The target is a TLDc domain-containing protein from Ovalentaria, possibly just one domain of it.

Target sequence: IILSHLLIASTNKLFFFQVFGAFCSDPFRVSKYCYGTGETFLFSFNPDFQQYRWSGENSYFVSGNWESLQIGGGGGGFALWLDADLYHGASFSCPTFHNAPLSTHEDFIVQDVEVWTVQN

The site lies mostly on β-strands. It combines hydrophobic residues, including Phe23, Phe41, Phe43, Phe45, Phe49, Trp116 and Val118, with charged ones such as Arg53, Asp112 and Glu114. The binder is a nanobody, numbered sequentially rather than by an antibody scheme.

Starting sequence: QWQLVESGGGLVQAGGSLRLSCTASGFTYGIAIMGWYRQTAGNEREWVAFIISSGRAAYADSVKGRFTISRDNAKNTVYLQMNSLKPEDTAVYYCATVAFERGPSRRLEMYWGQGTPVTVSS

In silico complex, binder last:
């Protein structure tokens, strides 16, 4: 059985509630190395529902350490970054997904994070 | 097969209230986000409200303070309590969910109900 994770983050800044996140092919974990597969994708509402699938340009899907979780990479950017306390986050475009920033502002304060385990 | 079954629409006088319901079934991996959109003739669908599984909700500015979204996770049902209704709230209201597509695909999709008409008379 392969367990995948769906991360849903939300923010409420200046009376705007935003929902965005990622599906990760692997459970989130601390690792020296990036992990995940091309099944990893991003989503957002702005206010329309959007999905961003793997671009094929690199394999920097997920990186997790004791201080943060990062999704996407390359070119000095990342699609989604959350600190360890799930309080502060950031979103930029990046080569892994050719995504638009997931949030209206590049830095945001996290309102909620949901993590779902999806069993295959 | 998945289903979204909406109810609670109808005709109401301005200042009145209606409660919309939408029950979801056939979603194997559960439903991450539930919400409501509305549409008037000749216009694009307009977002009204979303609610995530923890109960945290967001609203369009035009309905804040008047509408309340809630969900019952055990019943896979989302509710929209619409108070202090105005003629400009007249629209077809669509239940929407974000859930995984059935089958081996690892894809989130937005799923829509058939719509329930709401008419607010002046």
């Amino acid at each position: 059985i392969i367990l995948s994770h769906l991360l849903i983050a939300s923010t409420n800044k200046l009376f705007f509630f935003q929902v965005f996140g990622a599906f990760c092919s692997d459970p989130f974990r601390v690792s020296k190395y990036c992990y995940g597969t091309g099944e990893t994708f991003l989503f957002s509402f702005n206010p329309d529902f959007q999905q961003y699938r793997w671009s094929g340009e690199n394999s920097y899907f997920v990186s997790g350490n004791w201080e943060s979780l990062q999704i996407g990479g390359g070119g000095g950017g990342f699609a989604l970054w959350l600190d360890a306390d799930l309080y502060h986050g950031a979103s930029f475009s990046c080569p892994t997904f050719h995504n638009a920033p997931l949030s209206t502002h590049e830095d945001f304060i996290v309102q909620d994070v949901e993590v779902w385990t999806v069993q295959n | 097969q998945w289903q979204l079954v909406e109810s609670g629409g109808g005709l109401v006088q301005a200042g009145g209230s209606l409660r919309l319901s939408c029950t979801a079934s056939g979603f194997t991996y559960g439903i991450a986000i539930m919400g409501w959109y509305r549409q008037t003739a000749g216009n694009e669908r307009e977002w009204v409200a979303f609610i995530i599984s923890s109960g945290r909700a967001a609203y369009a500015d035009s309905v804040k303070g008047r509408f309340t979204i809630s969900r019952d996770n055990a019943k896979n049902t989302v509710y929209l309590q619409m108070n202090s209704l105005k003629p400009e709230d007249t629209a077809v209201y669509y239940c929407a969910t974000v859930a995984f597509e059935r089958g081996p695909s690892r894809r989130l999709e937005m799923y829509w109900g058939q719509g329930t008409p709401v008419t607010v008379s002046s």

Nothing here was measured: all structures and outcomes are computed predictions. Each design is built on and compared with the best so far, called the parent.

The F50Y replacement is predicted to be neutral for affinity. The binder's Phe50 rests on target Phe45; tyrosine also reaches target Phe17 and Val19, hydrogen-bonding to the latter's backbone. Packing lost at binder Phe100 and Met110 may offset these gains, and the parent stays.

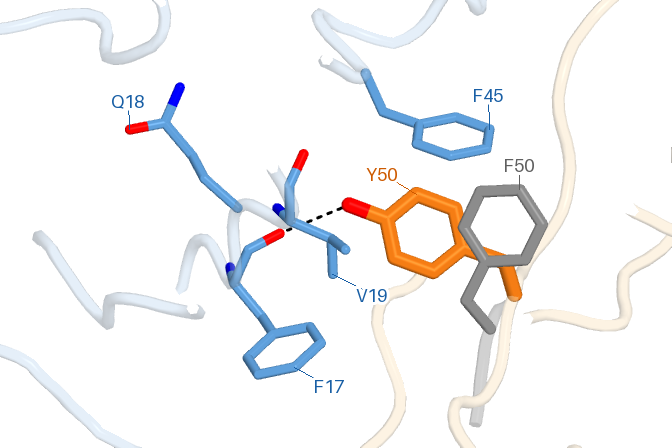
F50Y near target Phe17, Val19 and Phe45, with the old side chain gray, the new one orange and target residues blue. Dashes in these pictures mark polar contacts in a single prediction; a bond that most other predictions lack is treated as absent in the text.

The likely effect of Y29T is that binding gets neither stronger nor weaker. Threonine gives up the tyrosine's contact with target Val118, while binder Ala32 picks up target Trp116. The ring seems dispensable, but the replacement is not kept.

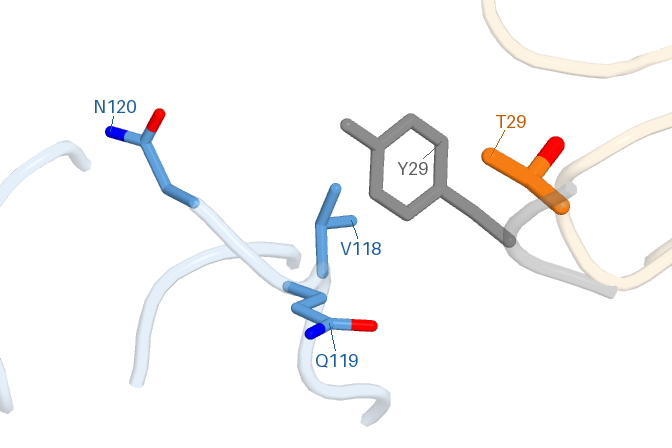
Y29T near target Val118, Gln119 and Asn120.

The R106Q+L108Q design, modelled with the target, is seemingly a weaker binder. In the parent, Arg106 meets target Phe23 and Asn120, and Leu108 sits among target Leu6, Phe41, Phe43 and Phe49. Polar glutamine may suit that cluster poorly, but the new complex cannot be placed reliably.

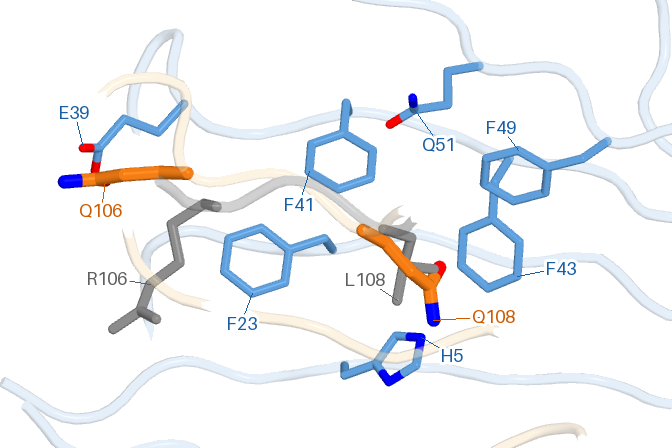
R106Q+L108Q with target Phe23, Phe41, Phe43 and Phe49.

Applied to this binder, I52E+L108I is predicted to be highly detrimental to binding. It puts a charge where binder Ile52 touched target Val19, and changes the branching of binder Leu108. Either could spoil hydrophobic packing; no dependable structure emerges to tell which.

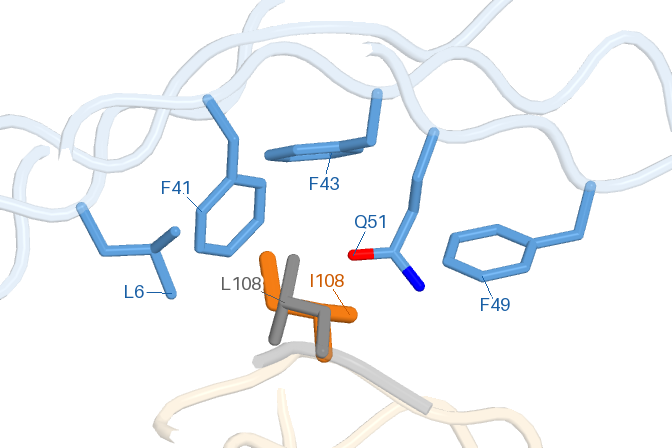
L108I among target Leu6, Phe41, Phe43 and Phe49.

Here F100L+R107Y raises predicted binding, and the design becomes the parent. Binder Leu100 keeps the contacts with target Phe23 and Val118 but drops Leu6. Binder Arg107 lay against the target's like-charged Arg53, whereas tyrosine packs against both that arginine and target Phe41. Relief of repulsion is plausible, though neither replacement is tested alone.

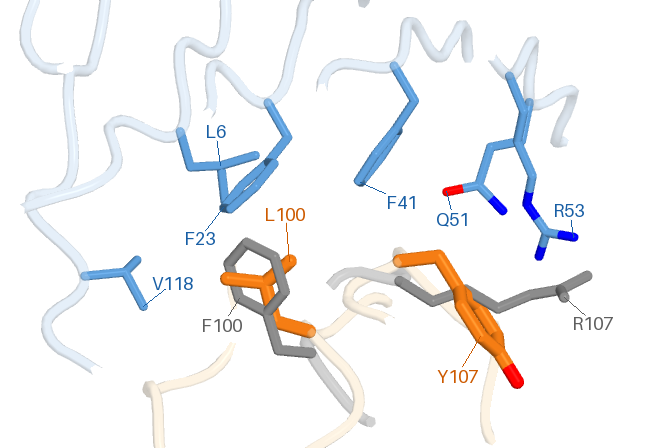
F100L+R107Y with target Phe23, Phe41, Arg53 and Val118.

The I33V+S54Y replacements reduce predicted affinity. Shortening binder Ile33 keeps target Phe45 but loses Val19. Binder Tyr54 lies against target Asp112 and Glu114, without the backbone hydrogen bond that serine made to Glu114. Either loss could matter.

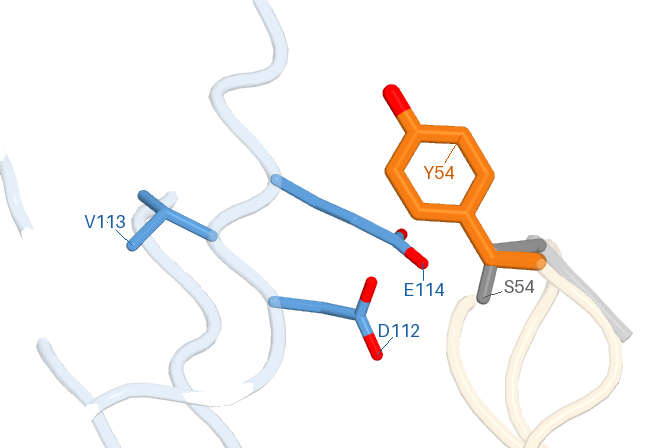
S54Y beside target Asp112 and Glu114.

The likely effect of I31L+I52Y is that binding gets much weaker. The parent's Ile31 only grazes target Trp116, and its Ile52 lightly brushes the surface around target Val19 and Glu114. Tyrosine may be too bulky there, but the modelled arrangement is too uncertain to show it.

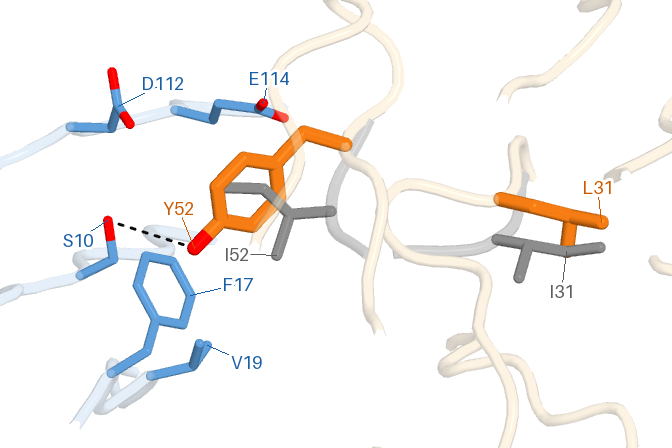
I31L+I52Y with target Phe17, Val19, Asp112 and Glu114.

Modelled in the complex, Y29F+I33V appears to bind more weakly. Binder Phe29 retains target Val118 and adds Asn120, while binder Val33 again loses target Val19. Both designs containing I33V fare worse, which casts suspicion on it without isolating it.

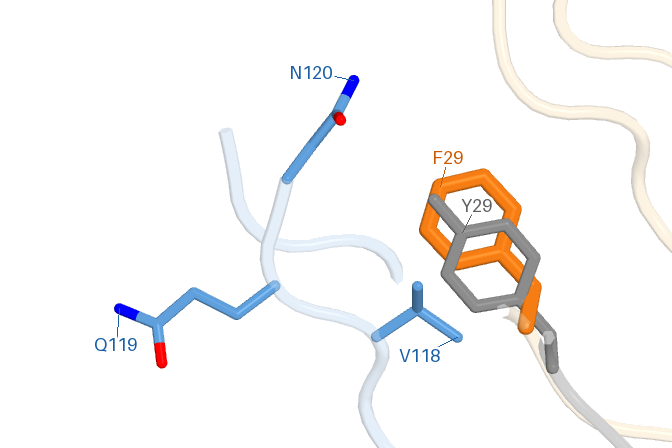
Y29F near target Val118 and Asn120.

R106Y is predicted to be highly beneficial for binding and is carried forward. The arginine touched target Phe23 and hydrogen-bonded to Asn120. Tyrosine covers target Phe23 and Val118, hydrogen-bonds to the backbone of target Gln119, and uses its own backbone to bond with target Arg53. An aromatic ring probably suits this nonpolar patch, outweighing packing lost at binder Tyr29 and Tyr107.

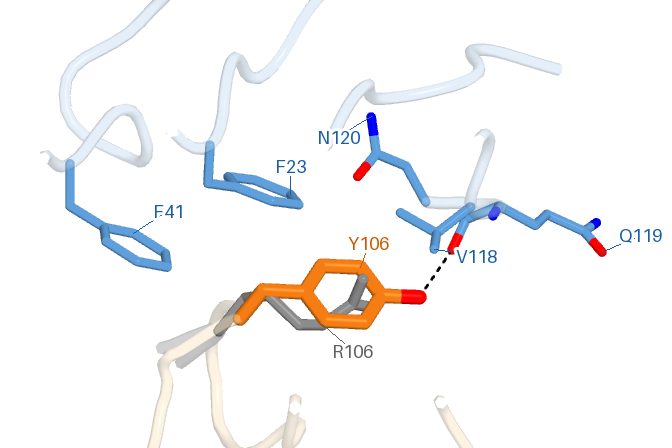
R106Y with target Phe23, Val118, Gln119 and Asn120.

Here S53L lowers computed binding. The binder's Ser53 hydrogen-bonds to target Glu114; leucine cannot, and leans on target Trp116 instead. A small hydroxyl beside the carboxylate seems worth more than added hydrophobic contact.

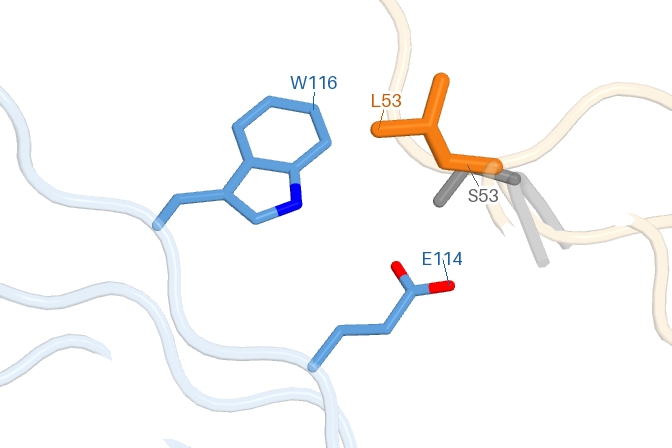
S53L beside target Glu114 and Trp116.

The Y106R+M110E replacements greatly reduce predicted affinity, leaving no trustworthy model of the complex. Restoring the binder's arginine undoes a large gain, which might alone explain this. Glutamate also brings a charge to where binder Met110 lay on target Phe45 and Phe49.

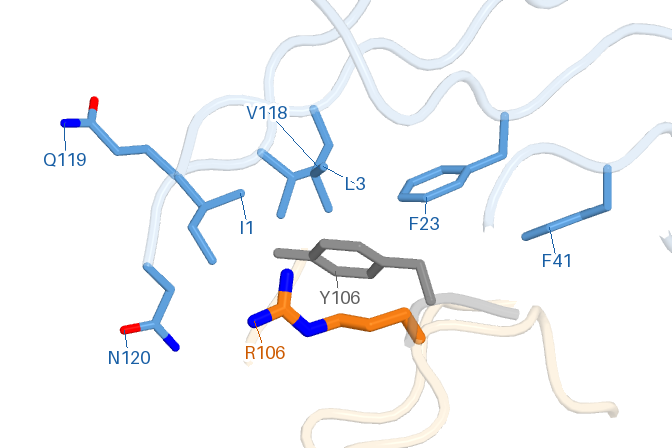
Y106R near target Phe23, Val118 and Gln119.

With A32Y, binding likely gets weaker. Both alanine and tyrosine contact target Trp116, but other contacts shift: several form, while binder Tyr106 loses its hydrogen bond to target Gln119. The larger ring may nudge the binder into a less favorable fit.

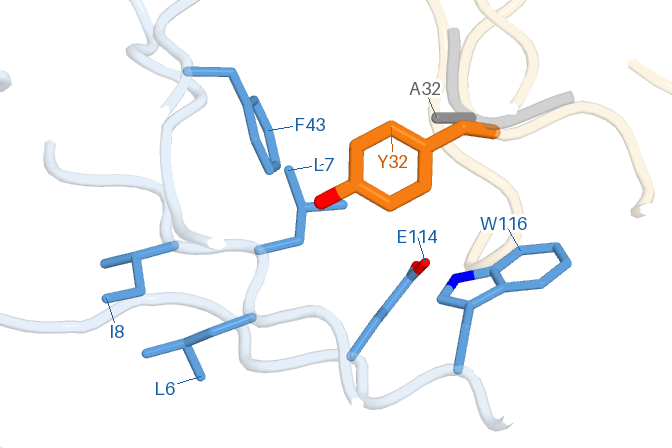
A32Y with target Leu6, Ile8 and Trp116.

The modelled Y106W+L108S design is seemingly a much weaker binder. Binder Trp106 keeps target Phe23 and Val118 and adds Leu3 and Asn120, but lacks the bond to Gln119. Binder Ser108 preserves the backbone hydrogen bond to target Gln51 yet no longer reaches Phe43 or Phe49. Leaving that cluster underfilled is a plausible cost, though tryptophan may contribute.

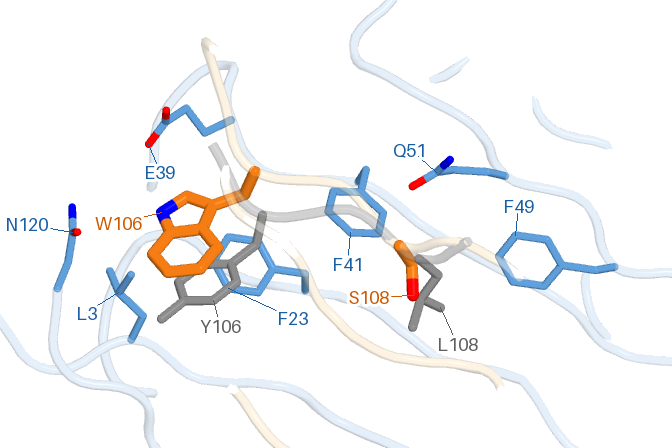
Y106W+L108S with target Leu3, Phe23, Phe41 and Phe49.

Applied to the parent, R56I is predicted to be neutral for binding and is not kept. Isoleucine still touches target Gln111 and Asp112 but forfeits arginine's hydrogen bond and salt bridge to them, along with the Phe17 contact. A new hydrogen bond from binder Ser54 to target Asp112 may compensate.

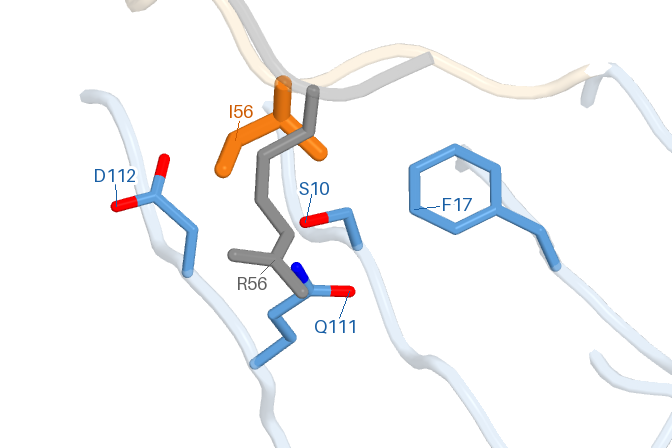
R56I near target Phe17, Gln111 and Asp112.

Here I33Y+S105E lowers expected binding. Binder Tyr33 touches target Phe45 as isoleucine did, while binder Glu105 brings a negative charge beside target Glu39, where serine was uncharged. Repulsion could be responsible, as could contacts lost at binder Ala32, Tyr106 and Met110.

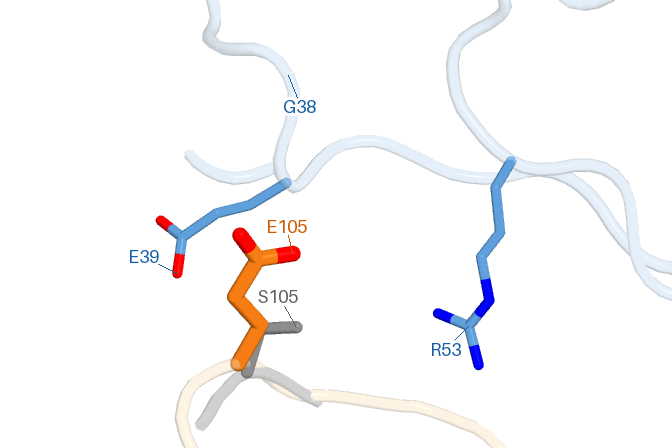
S105E beside target Glu39 and Arg53.

The I52F+Y106S replacements sharply reduce modelled affinity. Binder Phe52 keeps the contact with target Val19. Binder Ser106 retains target Phe23 and the backbone bond to Arg53, but loses Val118 and Gln119. This fits a need for the tyrosine, although extra bulk at binder position 52 may also hurt.

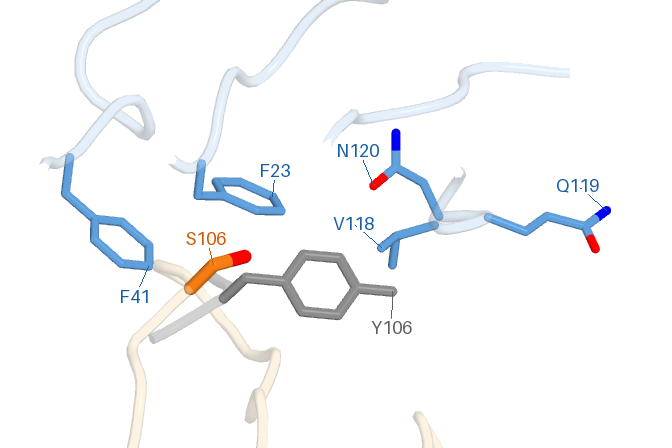
Y106S with target Phe23, Val118 and Gln119.

The likely effect of Y29E+L108M is that binding gets stronger, and this design becomes the parent. Binder position 29 only skims the target before and after. Binder Met108 keeps leucine's contacts with target Phe41, Phe43, Phe49 and Gln51, and also reaches Leu6. Its longer, flexible chain may fill the cluster better, though the gain belongs to the pair.

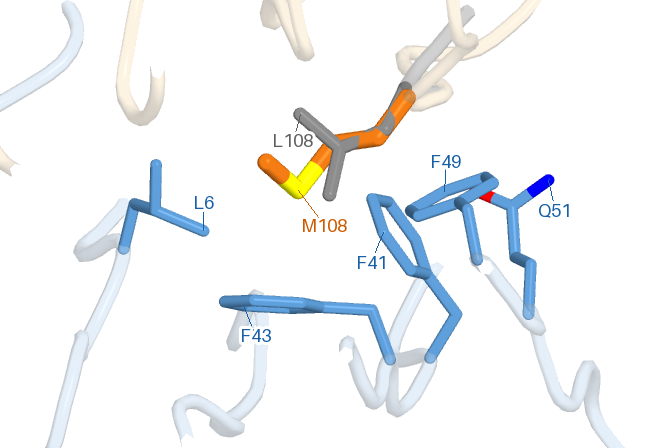
L108M among target Leu6, Phe41, Phe43 and Phe49.

The S105Y+M108S design is, by prediction, a far weaker binder, with no well-defined position on the target. The parent's Ser105 makes only glancing contact with target Glu39 and Arg53, whereas its Met108 occupies the phenylalanine cluster. Losing that packing is the likelier cause, but the tyrosine cannot be excluded.

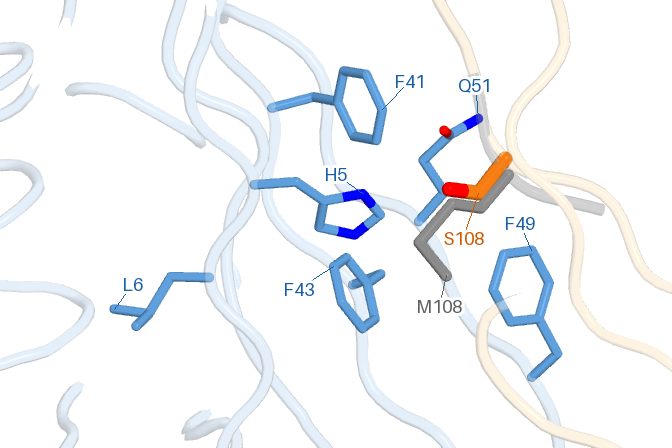
M108S among target Leu6, Phe41, Phe43 and Phe49.

The best design overall is Y29E+F100L+R106Y+R107Y+L108M, predicted to bind far better than the start.

Final sequence: QWQLVESGGGLVQAGGSLRLSCTASGFTEGIAIMGWYRQTAGNEREWVAFIISSGRAAYADSVKGRFTISRDNAKNTVYLQMNSLKPEDTAVYYCATVALERGPSYYMEMYWGQGTPVTVSS

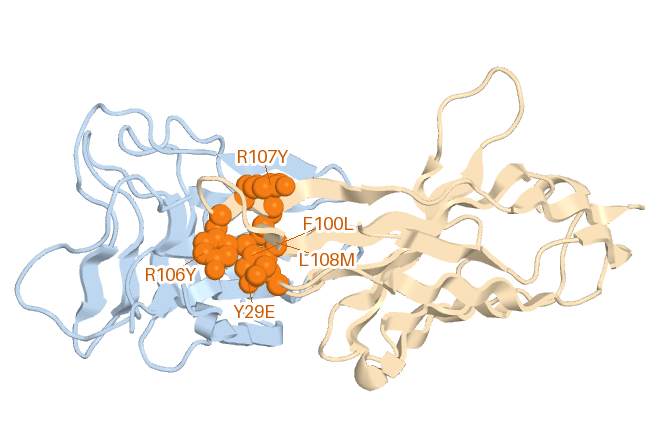
The final complex, with the target pale blue, the binder pale orange and side chains that differ from the start as orange spheres.

The predictions favor a binder whose third complementarity-determining loop covers the target's hydrophobic strands. The clearest preference is tyrosine at binder position 106, over target Phe23 and Val118. Paired replacements support methionine, or otherwise leucine, at binder position 108 in the phenylalanine cluster, and binder Leu100 together with an uncharged Tyr107. Binder Ile33, Phe50, Ile52, Val98 and Met110 extend the nonpolar contact across target Phe17, Val19, Phe45 and Phe49, while binder Ser53 supplies a small hydrogen-bond donor for target Glu114. Binder positions 29, 50 and 56 tolerate some change.

On the binder, the predictions disfavor tyrosine in place of Ala32 and leucine in place of Ser53. Less certainly, because these replacements came in pairs, they argue against small or polar residues at 108, charge or aromatic bulk at 52, resizing Ile33, and acidic residues at 105 or 110.